# Shaping an antibody against a DUF1818 domain-containing protein

A tryptophan sits on a strand of the target, a DUF1818 domain-containing protein, amid glutamates, an arginine and aliphatic side chains. Our binder is an antibody Fv facing this surface. All structures and outcomes here are computed, so treat them as plausible predictions that no measurement has confirmed.

Target: MQAEGAGWRLAVDPSRDGYQALIGGEGWAIELSLEELASLSALCVRLQEQHLAIADQLMAEEVIEIALERGPWWLELSGDRERWGLRFVLSSPNGRGAEGMWQPPASGELCLALAKAGSF

Starting Fv: VH: QVQLVQSGAEVKKPGASVKVSCKAFGYTFTVFLMHWVRQAPGQGLEWVGWIDPKNGETNYAQKFQGRVTMTRDTSISTAYMELSRLRSDDTAVYYCARGGLKNSRFIIWGQGTMVTVSS VL: DIQMTQSPSSVSASVGDRVTIACRASESVRFSLNWYQQRPGKAPQLLIYAIKFLKSGVPSRFSGSGSGTDFTLTINSLQPEDFATYYCQQIRNYPLTFGGGTKLEIK

Here is the predicted structure of the unmutated complex.
Amino acid sequence: MQAEGAGWRLAVDPSRDGYQALIGGEGWAIELSLEELASLSALCVRLQEQHLAIADQLMAEEVIEIALERGPWWLELSGDRERWGLRFVLSSPNGRGAEGMWQPPASGELCLALAKAGSF
Amino acid sequence: QVQLVQSGAEVKKPGASVKVSCKAFGYTFTVFLMHWVRQAPGQGLEWVGWIDPKNGETNYAQKFQGRVTMTRDTSISTAYMELSRLRSDDTAVYYCARGGLKNSRFIIWGQGTMVTVSS
Amino acid sequence: DIQMTQSPSSVSASVGDRVTIACRASESVRFSLNWYQQRPGKAPQLLIYAIKFLKSGVPSRFSGSGSGTDFTLTINSLQPEDFATYYCQQIRNYPLTFGGGTKLEIK
Repeated sequence: MQAEGAGWRLAVDPSRDGYQALIGGEGWAIELSLEELASLSALCVRLQEQHLAIADQLMAEEVIEIALERGPWWLELSGDRERWGLRFVLSSPNGRGAEGMWQPPASGELCLALAKAGSF
Repeated sequence: QVQLVQSGAEVKKPGASVKVSCKAFGYTFTVFLMHWVRQAPGQGLEWVGWIDPKNGETNYAQKFQGRVTMTRDTSISTAYMELSRLRSDDTAVYYCARGGLKNSRFIIWGQGTMVTVSS
Repeated sequence: DIQMTQSPSSVSASVGDRVTIACRASESVRFSLNWYQQRPGKAPQLLIYAIKFLKSGVPSRFSGSGSGTDFTLTINSLQPEDFATYYCQQIRNYPLTFGGGTKLEIK
């Protein structure tokens, strides 16, 4: 499975040992295990739900930040009621780490792709 | 402009109560938790608790449970902290601080209210 | 309760120096570690959140690092406005707790 757009990409090959997935942005990419990918996908869903739950209550120029943790991830949604980005830190148990971000609209497009990838 | 404006300094005797106000400007008051943090002269920061302005729910640090009451008036975007049975070691600057949506990242602080408890 | 221990309690330094401040948690706080700066007579101001991310407007001479229980705030090329007290804060568990503070004084 492979998907990409401006500023984001996602690849999943369940048959690989070790790291079955790849996510990336502009000029960067990191490999993930399926467990790491699933945790990221769950966080994307949770952040979007929390943003949606309050978006209508915000003033037009009001900017918010929502951060959640799941497994090795720290993931933050930041933006206004309409446009938002994502920032992450990955800290795996084996000491492997990464950090990065997706600006809108890449952030939302990646979240959609992650949700579709969960049908594997 | 987002800001928190607190009521003025208070001088109280031991055994009395004090109620400090914190008025919010420039953001949606009911969306974010309001925290209270105190600082005794020359000392560090101590978390007192929070109130959820939407529904009035509170969470107090155990050492203040039974003596602190946090309330709010959403019609004037104002939070209150009342501390009863004051002791000399309650002398401190009391700050209100707005947390983030689901985190306690204190980006916006009030200017502080000095409460002096002396006999 | 999670205890936060800062060291040193005070530091004397000159403009242009590099300063490091340590913060240790009594149990893992994972990513839930913030740093605040407090100038004399002022409210604290958020400097760094989630261990390493600078709040908007904070100069790049500030950096945070660490993981789990051990954290460091670093100030490179100290400026006159950096003389203040610095606090770490954990937001992993209630009650929220702060370190005891590190006062940075001009030499």

Numbering is sequential along each chain. Antibody residues are labelled heavy or light, and all others belong to the target. Each round is compared with the working design, the best so far.

## Round 1

With heavy p.Gly100Asn, p.Lys102Leu and p.Asn103Asp, predicted binding goes up. In CDR-H3, heavy Asn100 adds a hydrogen bond to the Glu65 backbone. Heavy Leu102 keeps lysine's contact with Gln50 and also reaches Ile66 and Leu68, which plausibly prefer a nonpolar partner. Heavy Asp103 only grazes Ala67. The credit cannot be divided, and all three changes enter the working design.

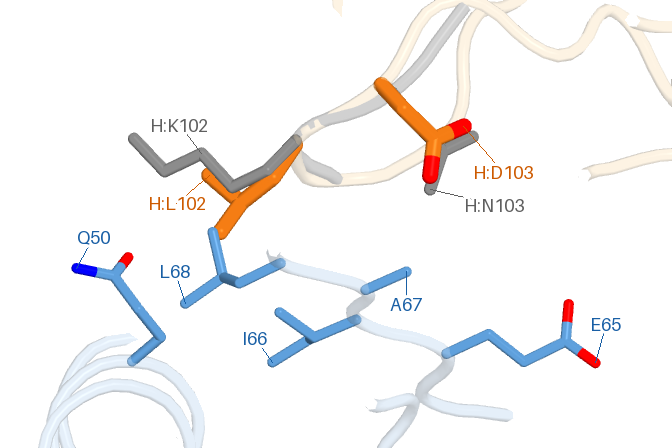
Heavy p.Lys102Leu and p.Asn103Asp near Gln50, Ile66, Ala67 and Leu68, with old side chains gray, new ones orange and target residues blue. Each close-up shows one of several predicted models, with close polar atoms joined by dashes; the text follows the consensus of the predictions, so the two can differ.

## Round 2

Against the target, heavy p.Phe32Leu with light p.Phe31Trp and p.Ser32Leu makes for a far worse predicted binder. The variant cannot be placed reliably, so only the old contacts guide us. Heavy Phe32 rests on Leu58, light Phe31 fits against Trp74 and its neighbours, and light Ser32 gives Glu69 a hydrogen bond that leucine's side chain cannot supply.

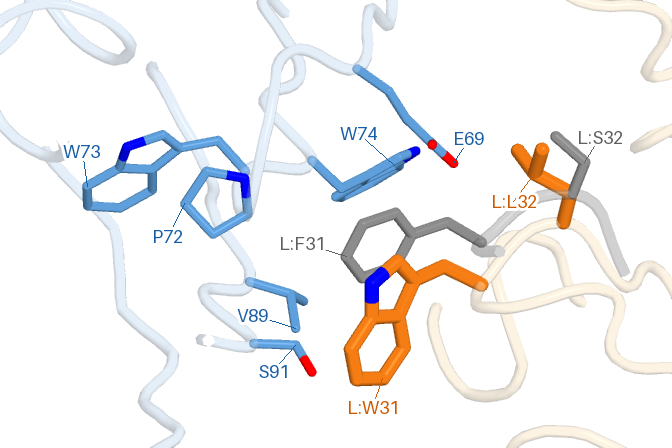
Light p.Phe31Trp and p.Ser32Leu near Glu69, Trp74 and Val89.

## Round 3

Heavy p.Leu101Ile with light p.Ile91Asp boosts predicted affinity. Heavy Ile101, branched closer to its backbone than leucine, keeps Ile54 and Ile66 but gives up Ile64. Light position 91, in CDR-L3, has no lasting target contact before or after. Elsewhere, light Arg30 settles against Glu69, while CDR-H1 loses its packing with Leu58. These contacts do not clearly explain the gain. Both changes join the working design.

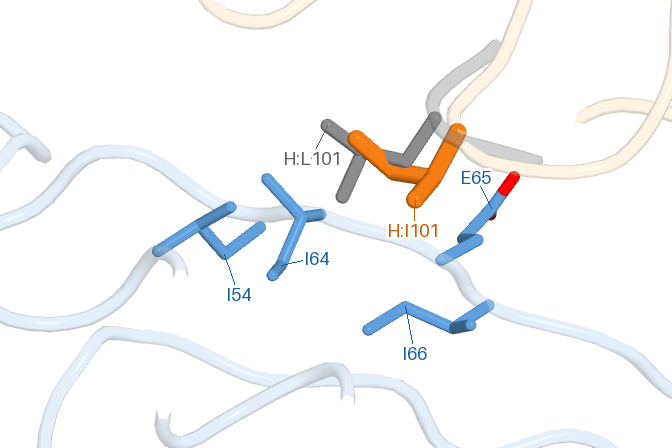
Heavy p.Leu101Ile beside Ile54, Ile64 and Ile66.

## Round 4

What happens with heavy p.Ile101Leu and p.Asp103Asn is that predicted binding falls sharply. Both restore starting residues, and both add contacts: leucine reaches Gln50, and asparagine hydrogen-bonds to the Ala67 backbone. The loss goes unexplained, a reminder that extra contacts need not improve a design.

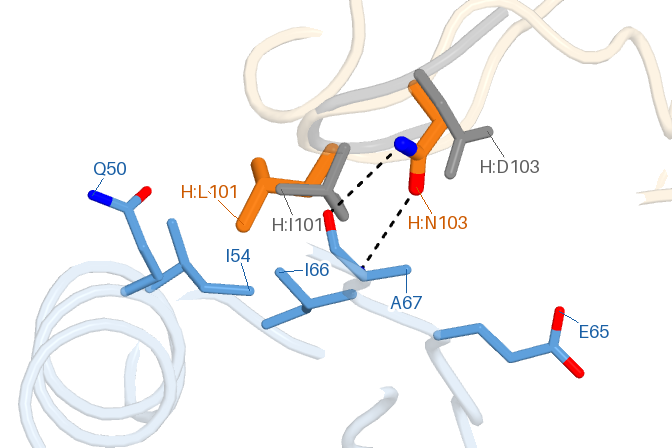
Heavy p.Ile101Leu and p.Asp103Asn near Gln50, Ile54, Ile66 and Ala67.

## Round 5

Heavy p.Asp103Asn with light p.Asp91Ser and p.Tyr94Glu makes for a much weaker modelled binder. The asparagine again bonds to Ala67, and neither light position engages the target steadily, before or after. Losing heavy Asp103 is common to this round and the previous one, hinting that its charge matters, though neither isolates it.

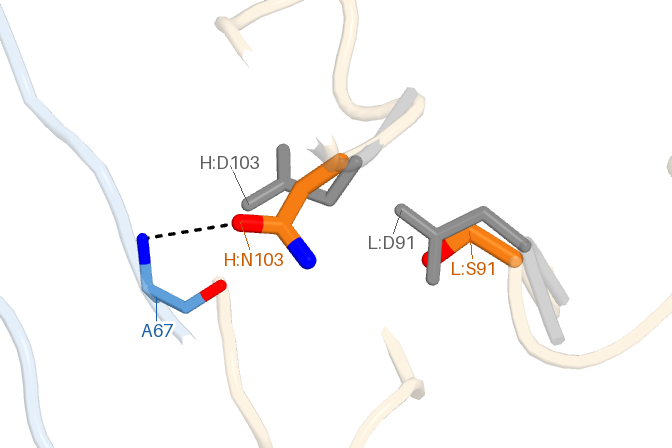
Heavy p.Asp103Asn and light p.Asp91Ser with Ala67.

## Round 6

Combining heavy p.Gly26Ala and p.Leu102Asp with light p.Phe31Leu severely compromises computed affinity. Heavy position 26 only brushes Met59 either way. Heavy Asp102 hydrogen-bonds to Gln50 but loses Ile66 and sets a charge against Leu68, probably at a cost in desolvation. Light Leu31 retains just Trp74, whereas phenylalanine also covers Glu69, Val89 and Ser91.

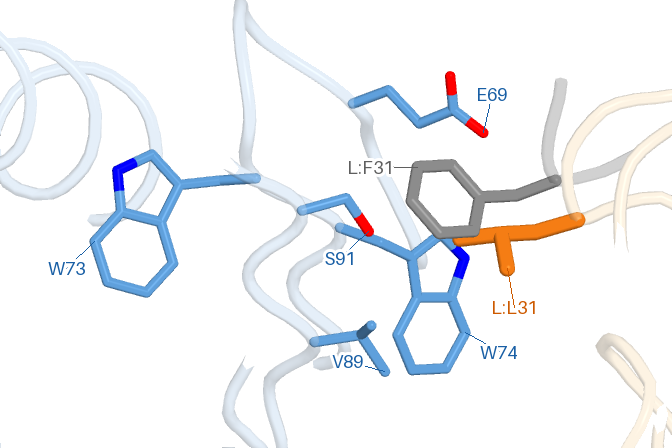
Light p.Phe31Leu among Glu69, Trp74, Val89 and Ser91.

## Round 7

With heavy p.Thr30Asn and light p.Tyr49Asp, expected binding drops steeply. Heavy position 30 loses a marginal contact with Gln57. Light Tyr49, a framework residue, lies against Trp74 and hydrogen-bonds to Glu76 and Arg87. Aspartate instead forms a salt bridge with Arg87 but sits near Glu65 and Glu76, where repulsion and lost ring packing may outweigh that gain.

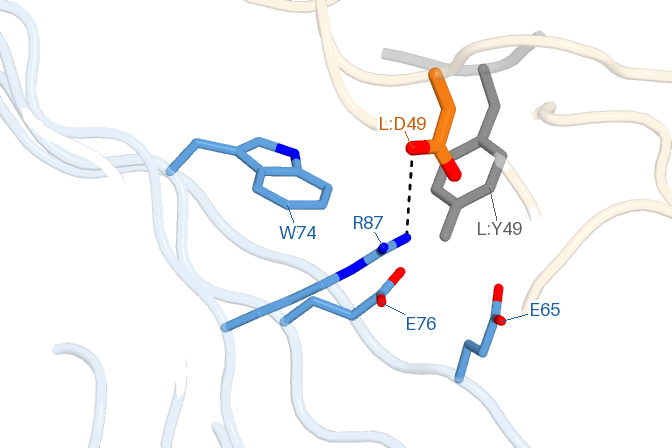
Light p.Tyr49Asp near Glu65, Trp74, Glu76 and Arg87.

## Round 8

Against the target, heavy p.Thr30Val with light p.Phe31Asp and p.Phe53Asn gives a far poorer predicted binder. No dependable binding arrangement emerges. Heavy Thr30 is peripheral, but both light phenylalanines press against Trp74 and Val89, so small polar replacements probably leave that hydrophobic surface poorly covered.

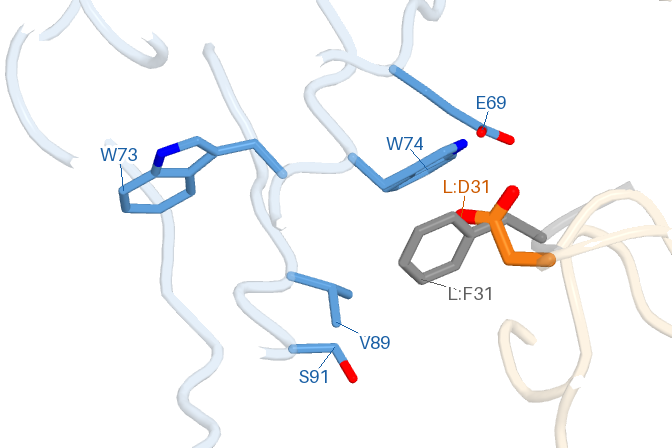
Light p.Phe31Asp, overlaid on the working design's pose, near Glu69, Trp74 and Val89.

## Round 9

Heavy p.Asp103Pro with light p.Phe53Val greatly reduces modelled affinity. Proline rests on Ala67, while neighbouring heavy Leu102 trades its packing against Gln50 and Ile66 for a backbone hydrogen bond to Ala67, suggesting a shifted loop. In CDR-L2, the shorter valine keeps Trp74 and Arg87 but falls short of Val89.

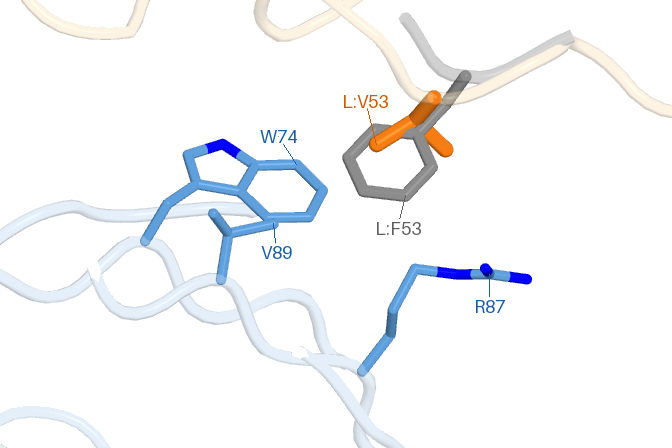
Light p.Phe53Val beside Trp74, Arg87 and Val89.

## Round 10

What happens with heavy p.Asp103Thr and light p.Arg30Tyr is that computed binding goes far down. Threonine, like aspartate, merely skims Ala67. In CDR-L1, light Arg30 forms a salt bridge with Glu69 and a hydrogen bond to the Gly71 backbone. Uncharged tyrosine keeps neither, which may contribute to the loss.

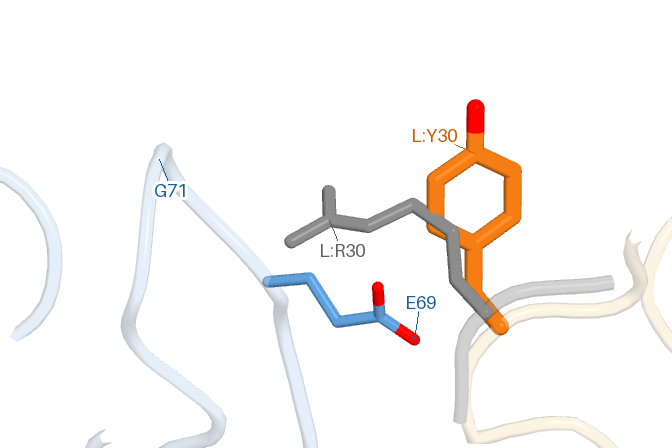
Light p.Arg30Tyr near Glu69 and Gly71.

## Round 11

Heavy p.Val31Tyr with light p.Phe31Tyr and p.Tyr49Pro makes for a much worse predicted binder. Its placement is uncertain, so explanations are tentative. The new tyrosines may crowd sites where heavy Val31 meets Ile54 and light Phe31 meets Trp74. Proline removes the ring and hydroxyl of light Tyr49 and could distort the framework.

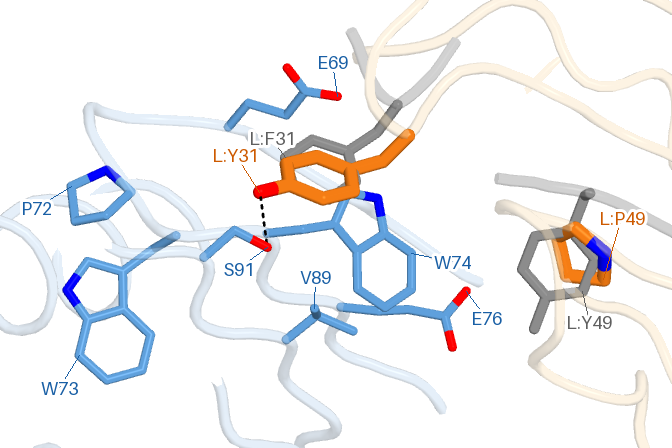
Light p.Phe31Tyr and p.Tyr49Pro near Glu69, Trp74, Glu76 and Val89.

## Round 12

Together, heavy p.Asn100Arg and p.Arg105Lys and light p.Arg30Lys badly compromise predicted affinity. Heavy Arg100 gains a salt bridge to Glu76 but loses the Glu65 backbone bond. Heavy Lys105 drops arginine's bridges to Glu65 and Glu76, and light Lys30 scarcely reaches Glu69 or Gly71. Charge alone seems insufficient, perhaps because arginine's flat guanidinium group offers longer reach and more ways to hydrogen-bond.

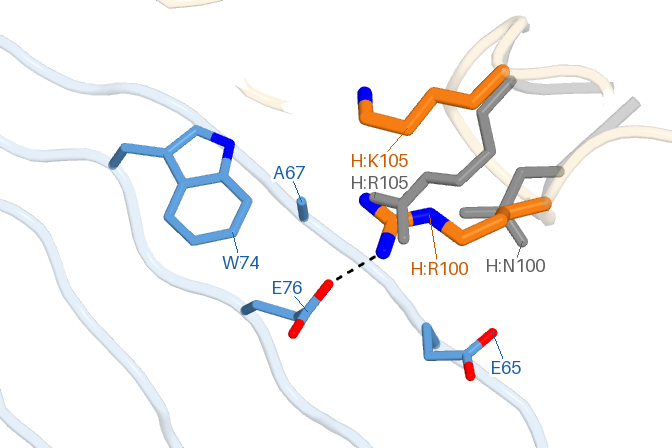
Heavy p.Asn100Arg and p.Arg105Lys near Glu65, Trp74 and Glu76.

## Round 13

With heavy p.Asn100Arg and light p.Phe31Leu and p.Arg92Gln, modelled binding plunges. There is no trustworthy complex to inspect. Light Arg92 has only a glancing contact with Glu69 in the working design, so suspicion falls more on the other changes, which cost a backbone bond and aromatic packing in earlier rounds.

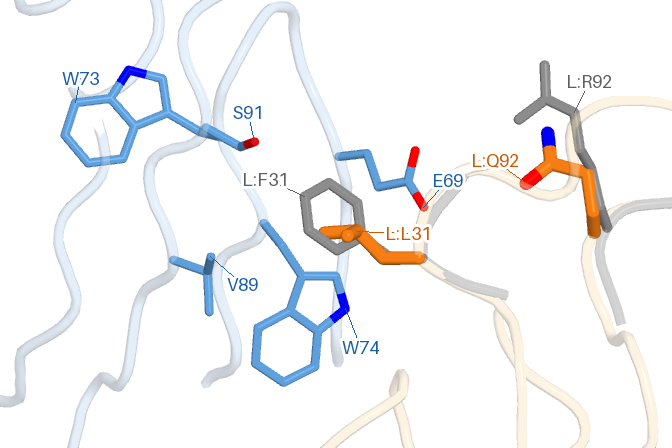
Light p.Phe31Leu and p.Arg92Gln near Glu69, Trp74 and Val89.

## Round 14

Against the target, light p.Phe31Thr with p.Lys52Phe makes for a worse predicted binder. Threonine gives up the ring's broad packing but hydrogen-bonds to Glu69, possibly a partial compensation. In CDR-L2, light Phe52 forfeits lysine's salt bridge to Glu99 and finds no steady partner.

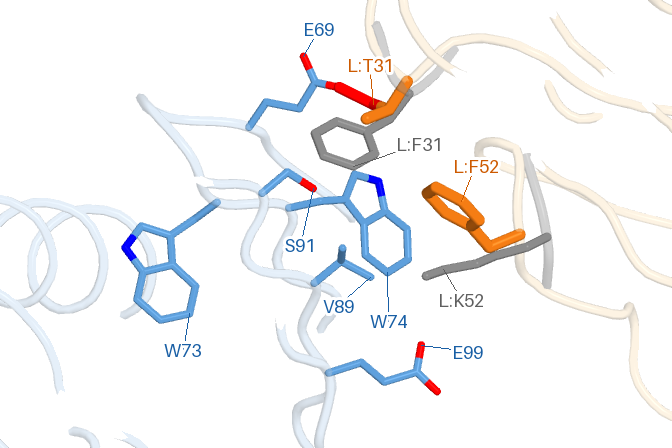
Light p.Phe31Thr and p.Lys52Phe near Glu69, Trp74, Val89 and Glu99.

## Round 15

The heavy p.Thr28Leu and p.Leu102Ala pair sharply lowers expected affinity. In CDR-H1, heavy Thr28 hydrogen-bonds to Glu62 and the Gln57 backbone, whereas leucine simply leans on Gln57 and Leu58. Heavy Ala102 appears too short to fill the space by Gln50, Ile66 and Leu68. Either change could account for the decline.

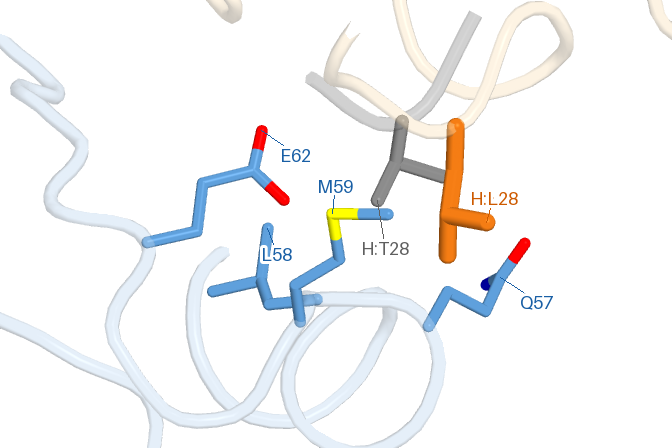
Heavy p.Thr28Leu beside Gln57, Leu58 and Glu62.

## Round 16

What happens with heavy p.Thr28Lys, p.Phe32Met and p.Asn100His is that predicted binding weakens greatly. The new contacts cannot be assigned with confidence. Heavy Phe32 hardly meets the target in the working design, but heavy Thr28 and Asn100 make hydrogen bonds whose geometry larger side chains may not reproduce.

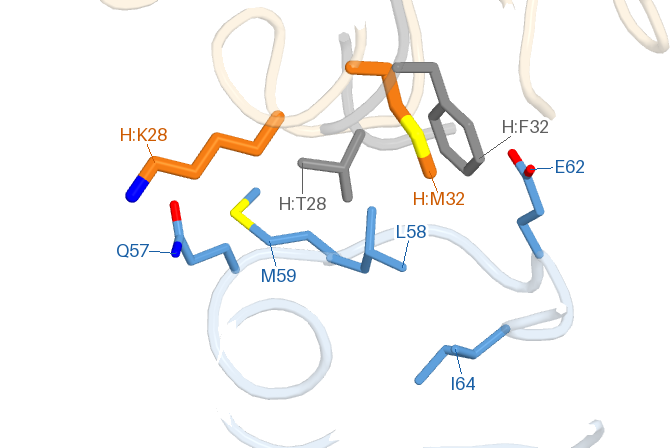
Heavy p.Thr28Lys and p.Phe32Met near Gln57, Glu62 and Ile64.

## The resulting design

The working design from round 3 is the best overall, with far better predicted binding than the start. It carries heavy p.Gly100Asn, p.Leu101Ile, p.Lys102Leu and p.Asn103Asp, plus light p.Ile91Asp.

Final Fv: VH: QVQLVQSGAEVKKPGASVKVSCKAFGYTFTVFLMHWVRQAPGQGLEWVGWIDPKNGETNYAQKFQGRVTMTRDTSISTAYMELSRLRSDDTAVYYCARGNILDSRFIIWGQGTMVTVSS VL: DIQMTQSPSSVSASVGDRVTIACRASESVRFSLNWYQQRPGKAPQLLIYAIKFLKSGVPSRFSGSGSGTDFTLTINSLQPEDFATYYCQQDRNYPLTFGGGTKLEIK

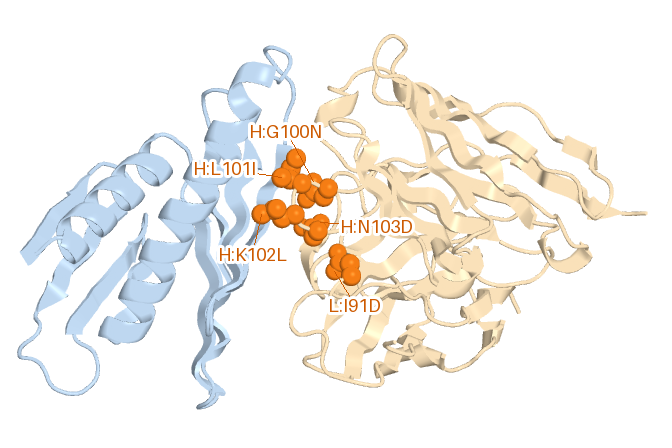
The whole final complex, with the target pale blue, the binder pale orange and side chains that differ from the start as orange spheres.

## What this target wants

Every round combines changes, so preferences at single positions are inferences. The predictions favor aromatic cover around Trp74, supplied by light Phe31, Tyr49 and Phe53, with the tyrosine also bonding to Glu76 and Arg87. Over Ile54, Ile66 and Leu68, they favor branched aliphatic side chains: heavy Val31, Ile101 and Leu102.

For the target's glutamates, the preferred partners are heavy Arg105 at Glu65 and Glu76, light Arg30 at Glu69, and light Lys52 at Glu99. Compact polar residues, heavy Thr28 and Asn100, bond to the target's backbone. Designs keeping heavy Asp103 and light Asp91 also fare best, for reasons their contacts do not reveal.

The predictions argue against shrinking the light chain's contact rings, swapping the bridging arginines for lysine, adding bulk at heavy positions 28 and 100, or putting an acid at heavy 102 or light 49.